User: How does this nanobody sit on the flagellar protein FliT?

Target: MSLNRVTSSQVKDSETRAYCNELVSLIADSEDWDIEQALNIHNQLDTYMGESLKHNQSFYSESELEFLIAFLAKLSTIFDSEKQKLAIEIIKKQKSKGAVSKYKSNI

Starting design: QLQLVESGGGLVQAGGSLRLSCTASGSTDNMGWFRQGPGKEREFVAYIRLSDGSTYYADSVKGRFTISRDNAKNTLYLQMNSLKSEDTAVYYCAAGTEPFSFVGGVWGKGTRVTVSS

Modelled complex:
Amino acid sequence: MSLNRVTSSQVKDSETRAYCNELVSLIADSEDWDIEQALNIHNQLDTYMGESLKHNQSFYSESELEFLIAFLAKLSTIFDSEKQKLAIEIIKKQKSKGAVSKYKSNI
Amino acid sequence: QLQLVESGGGLVQAGGSLRLSCTASGSTDNMGWFRQGPGKEREFVAYIRLSDGSTYYADSVKGRFTISRDNAKNTLYLQMNSLKSEDTAVYYCAAGTEPFSFVGGVWGKGTRVTVSS
């Protein structure tokens, strides 16, 4: 399931909302989006939220926290799916070049 | 490397109870339960934050499910009461990073819960 744009009624803090919507734009508006760019934006969001909560335990309301937890959970499943897709593509390229995947034998 | 092992799934009649467990092999931060029902996407169920013990639940399970953690055993629990057929799913334990992200986190293999009517 794709991410939906985040509104001010869902998340009041404009900077939190901006990070979320940057992720939405990157992932939802592109068929072939850059996972490394998305991870970078996610890491900035995670840091910002963590520091904001350390400074003010009530920075987000209860409903905002529930929304953000659900948003981040959805994002994690999207990232896991993309990582699996990319791993499959790497294996296909190795097979088409005649290379044996040594990564399958690593334990 | 962090590993998560779920247990406690099974077959139960509607209205019954089950307790799921998830043992972590190392240090964790956020932890939570997710589930994937037949033909559905994986969805959030419950979350607990290590730093202050805060808990959060999906609306569909509030009042029926309780997430808890035993730090000494490094084990996450999900007490599921008043089970409904809609609760039938594979339940996954997940560990993430502060404050409550699961991106780049670790997922268990899941434990199946089947609620018969």

Expert: It lies across a mostly helical surface. In the binder's CDR3 loop, P99 rests against target D46 and G50, F100 meets M49, L65 and I69, S101 hydrogen-bonds to H42, and V103 touches H42, S76 and F79. Binder F44, Y47 and Y56 gather around target I69, while binder K62 forms a salt bridge with target E66. Numbering is sequential along each chain, without an antibody scheme.

All structures and effects of sequence changes here are inferred from computational predictions, and none is measured.

User: What does F102Q do to the binder in the first round?

Expert: It scores below the parent sequence, meaning the best design so far, and is dropped. F102 only grazes target S76, yet with glutamine the binder has no reliable placement. That faint contact does not explain the loss; the ring may help shape the loop.

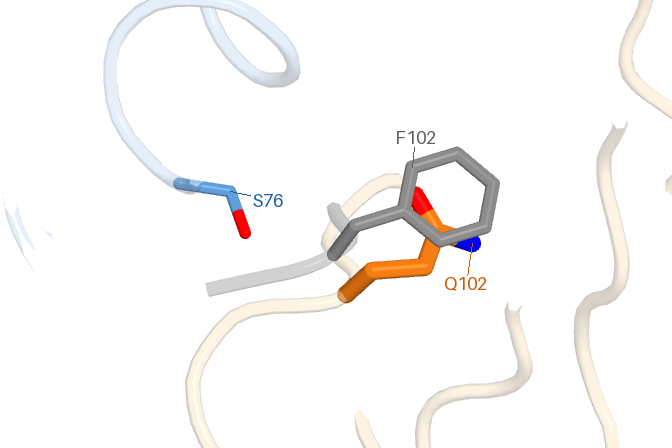
Binder F102Q beside target S76, with the old side chain in gray, the new one in orange and the target in blue. Throughout, dashed lines are the polar contacts of just the one model drawn; some don't hold up in repeat predictions, and the text doesn't count them.

User: What about Y56F?

Expert: This replacement scores about level with the parent sequence and is not kept. Y56 lies against target E62, L65 and I69, whereas phenylalanine, lacking the hydroxyl, touches only L65. The hydroxyl seems to contribute little.

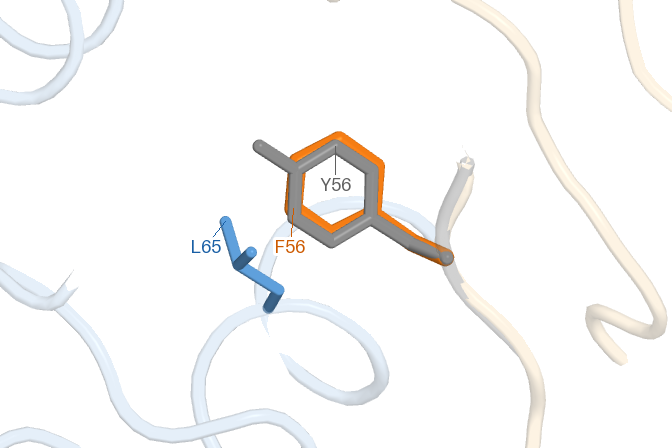
Y56F near target L65, with the old binder laid onto the new pose.

User: And a larger ring there, Y56W?

Expert: It also scores roughly level, so Y56 stays. Tryptophan keeps target L65 and I69 and trades E62 for E66. The pose shifts, settling binder S101 against target H42 and adding a backbone hydrogen bond from binder F102 to target S76. It also brings binder E98 near target D46, where repulsion may offset those gains.

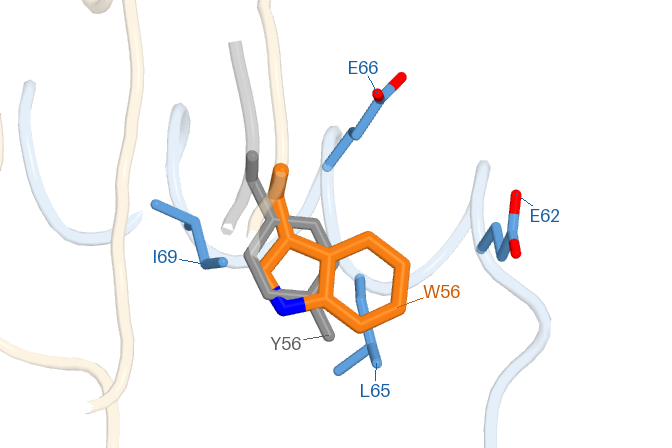
Y56W with target E62, L65, E66 and I69.

User: How does S101N fare?

Expert: S101N scores below the parent sequence. Serine hydrogen-bonds to target H42, and with asparagine the prediction cannot settle on a pose. Both are polar, so the longer amide may simply be a poor fit where a small hydroxyl sits well. Serine remains.

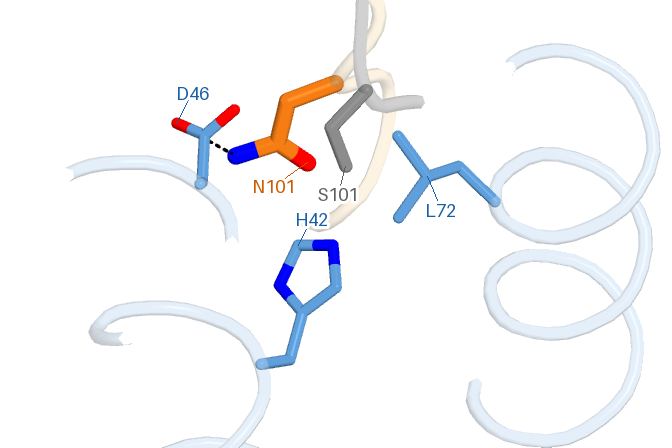
S101N with target H42, D46 and L72.

User: What happens with V103H?

Expert: The variant scores below the parent sequence and is set aside. Valine nestles against target H42, S76 and F79, while histidine leaves the binder's position uncertain. A larger, more polar ring probably suits this partly aromatic patch less than a compact hydrophobic group does.

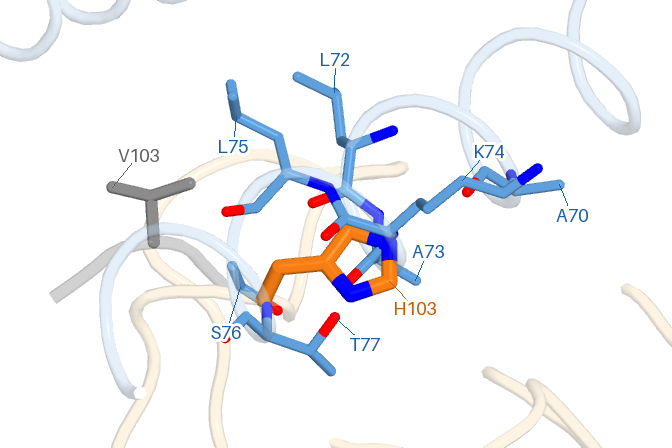
V103H laid onto the earlier design's pose, with target residues including L72, A73, S76 and T77.

User: Does F100I make a difference?

Expert: It scores about even with the parent sequence, which keeps F100. Isoleucine holds on to target M49 and I69, loses L65 and reaches L53 and L72. As the pose shifts, binder S101 leans on target H42 and binder W107 loses its hydrogen bond to target D80. This hydrophobic patch apparently does not require an aromatic ring.

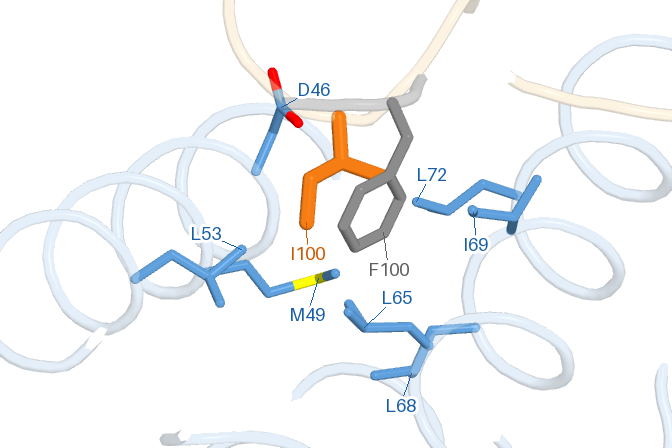
F100I with target residues including M49, L53, L65, I69 and L72.

User: What about reversing a charge with E98R?

Expert: E98R scores above the parent sequence and is carried forward. Glutamate only brushes target D46, another acid. Arginine forms a salt bridge with D46, lies along both D46 and N43, and hydrogen-bonds to the N43 backbone.

The pose shifts too. Binder F100 gains a backbone hydrogen bond to target D46 and contact with G50, binder S101 rests on target H42, and binder D59 is no longer close to the like charge of target E66. Complementing D46 is the likeliest reason for the gain, though the repositioning may contribute.

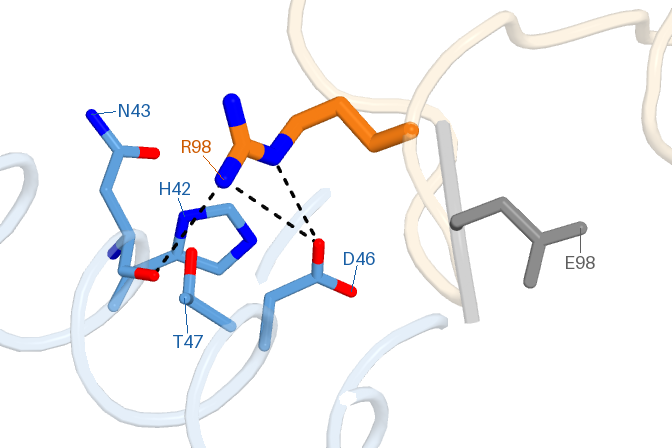
E98R with target H42, N43, D46 and T47.

User: With R98 in place, what does F102S do?

Expert: It scores far below the parent sequence, so F102 is retained. Here F102 makes a backbone hydrogen bond to target S76, and the serine variant has no dependable pose. Serine has the same backbone groups, so that bond alone cannot explain the result. As with glutamine, losing the ring may leave the loop unsupported.

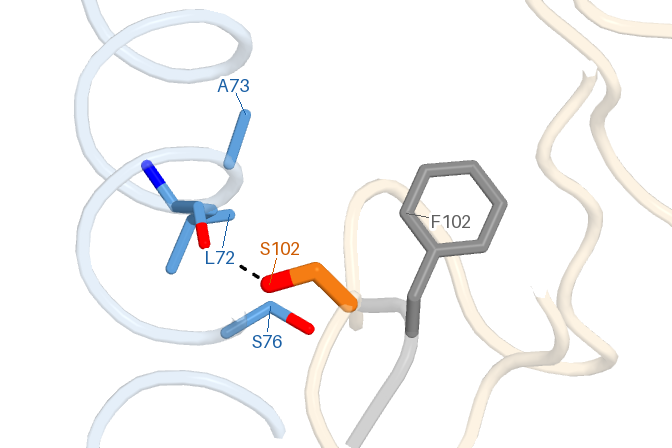
F102S with target L72, A73 and S76.

User: And V103N?

Expert: This one scores below the parent sequence and is discarded. Valine's fit against target H42, S76 and F79 gives way to an uncertain placement of the binder. Asparagine is close to valine in size, so together with histidine it suggests that polarity is a problem here.

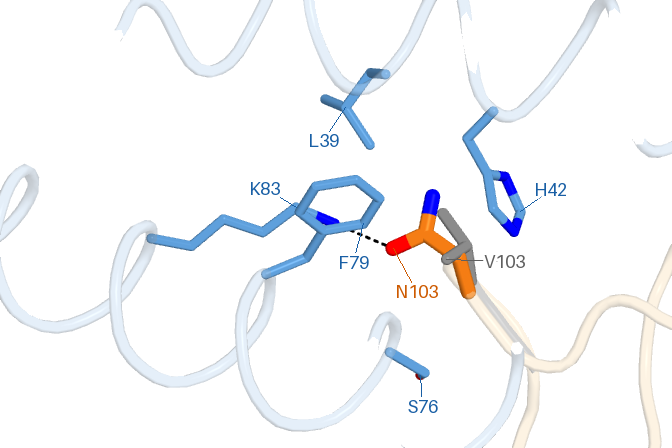
V103N with target L39, H42, S76, F79 and K83.

User: How does the round with Y56N go?

Expert: Y56N scores below the parent sequence, and tyrosine stays. In this background the ring covers target L65, E66 and I69, while asparagine reaches only E66 and I69. Elsewhere, binder F44, P99 and F100 lose touch with target A70, D46 and I69, respectively. A ring at 56 may help seat the wider interface.

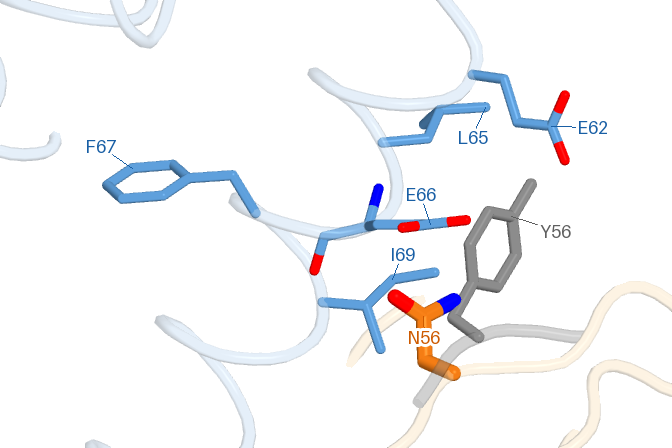
Y56N with target E62, L65, E66, F67 and I69.

User: What comes of F100M?

Expert: It scores above the parent sequence, which now becomes E98R+F100M. Methionine keeps the backbone hydrogen bond to target D46 and the contacts with M49 and L53, but gives up G50 and I69. Binder R98 gains a hydrogen bond to target T47, although binder D59 again approaches target E66. These contacts do not clearly explain the gain; a flexible hydrophobic chain may fit the patch more easily than phenylalanine or branched isoleucine.

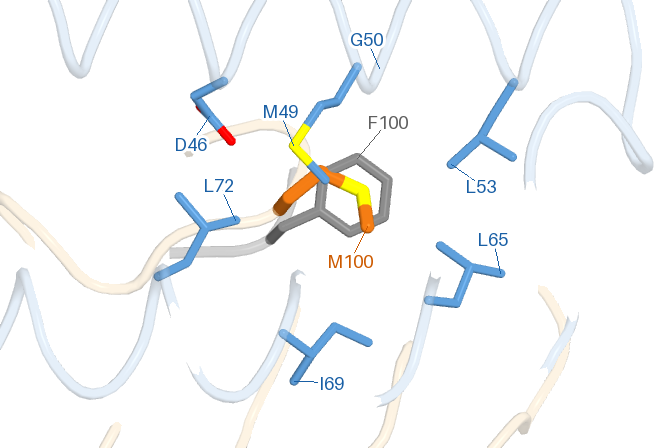
F100M with target residues including D46, M49, G50, L53 and I69.

User: What about G96T?

Expert: G96T scores above the parent sequence and joins the retained replacements. Neither glycine nor threonine makes lasting contact with the target, so the effect appears indirect. Binder R42 gains hydrogen bonds to target S76 and T77, while binder F34 loses contact with T77. Binder R98 now leans on target H42, giving up its packing against N43 and its bond to that backbone. Threonine may stiffen the base of CDR3, where glycine allows more freedom.

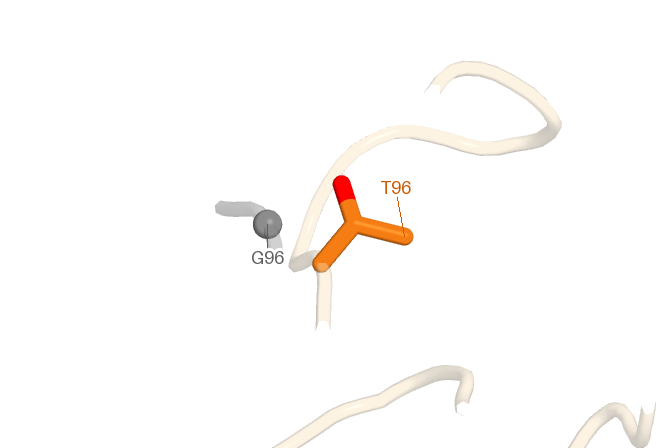
G96T in the binder, with no target residue close enough to be drawn.

User: How does Y47F compare?

Expert: It scores about the same as the parent sequence and is not adopted. Either ring rests against target I69, which suggests that the contact depends on the aromatic surface and has little use for the hydroxyl.

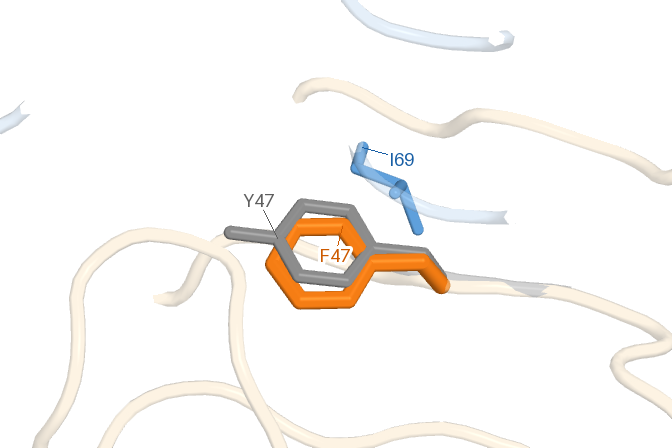
Y47F beside target I69.

User: What does F102S do now that T96 and M100 are present?

Expert: Again it scores far below the parent sequence and is rejected. F102 makes only glancing contact with target S76, yet serine leaves no trustworthy pose. Seeing this in both backgrounds supports a structural role for the ring, which the target contacts do not reveal.

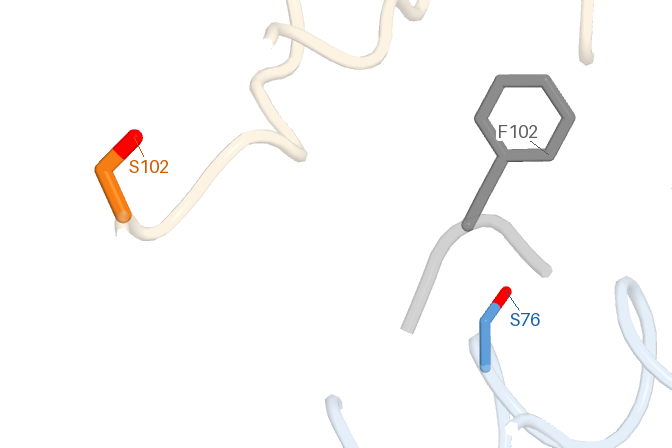
F102S laid onto the earlier design's pose, beside target S76.

User: And Y56N in this background?

Expert: It scores below the parent sequence here too, so Y56 remains. Asparagine keeps tyrosine's contacts with target L65, E66 and I69 and adds hydrogen bonds to the target backbone at E62 and E66. Binder D59 and F102 gain backbone hydrogen bonds to target E66 and S76, respectively, while binder R42 loses its bond to S76 and its packing against T77. The added bonds apparently do not make up for a broad ring.

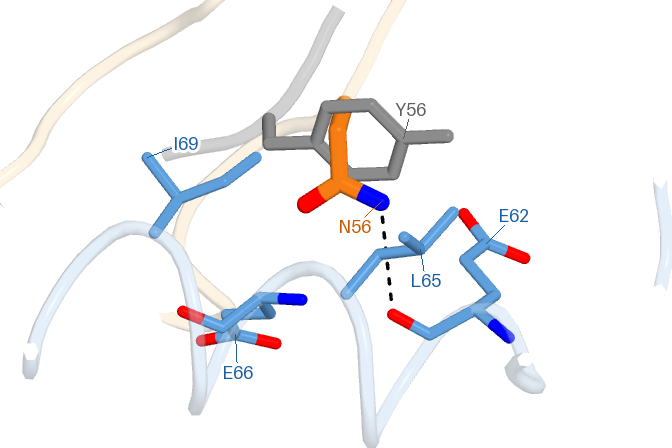
Y56N with target E62, L65, E66 and I69.

User: What does Y56R give?

Expert: Arginine scores below the parent sequence and is not kept. It touches target L65, E66 and I69, as tyrosine does, and adds a salt bridge with E62, so the contacts alone do not account for the drop. Since phenylalanine and tryptophan hold level while asparagine and arginine fall, a rigid aromatic face probably suits L65 and I69 best.

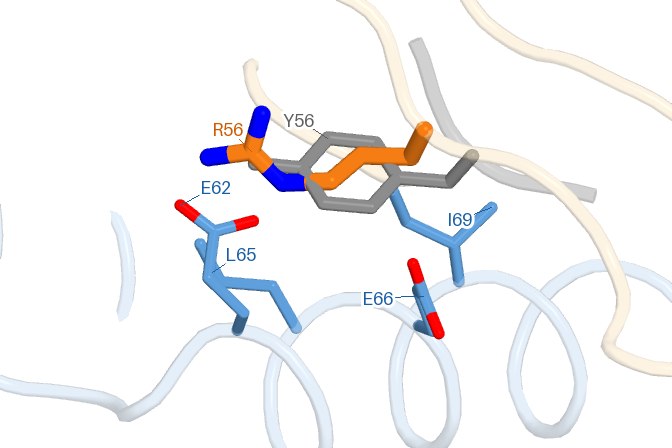
Y56R with target E62, L65, E66 and I69.

User: Which design is best overall?

Expert: G96T+E98R+F100M, which scores far above the starting design and has a confidently predicted interface.

Final design: QLQLVESGGGLVQAGGSLRLSCTASGSTDNMGWFRQGPGKEREFVAYIRLSDGSTYYADSVKGRFTISRDNAKNTLYLQMNSLKSEDTAVYYCAATTRPMSFVGGVWGKGTRVTVSS

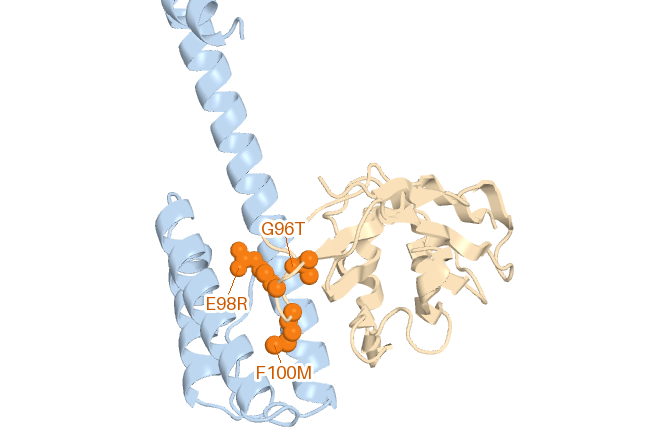
The whole final complex, with the target in pale blue, the binder in pale orange and the side chains that differ from the start as orange spheres.

User: What does this target want from a binder?

Expert: The predictions favor a positive side chain at binder 98, where arginine pairs with target D46, and a flexible hydrophobic one at 100, where methionine ends up among target M49, Y60, L65, L68 and I69. They favor a small hydroxyl at binder 101 for target H42, a compact nonpolar group at 103 for target H42, S76 and F79, and aromatic rings at binder 47 and 56 around target I69. Binder F44 also covers I69, and binder R42 and K62 form salt bridges with target D80 and E66, respectively, though no replacement tests these positions.

Binder T96 and F102 are favored despite little or no target contact, possibly because they support the loop. The changes to avoid, by these predictions, are polar replacements for F102 or V103, asparagine at 101, and trading the ring at 56 for extra hydrogen bonds or a salt bridge.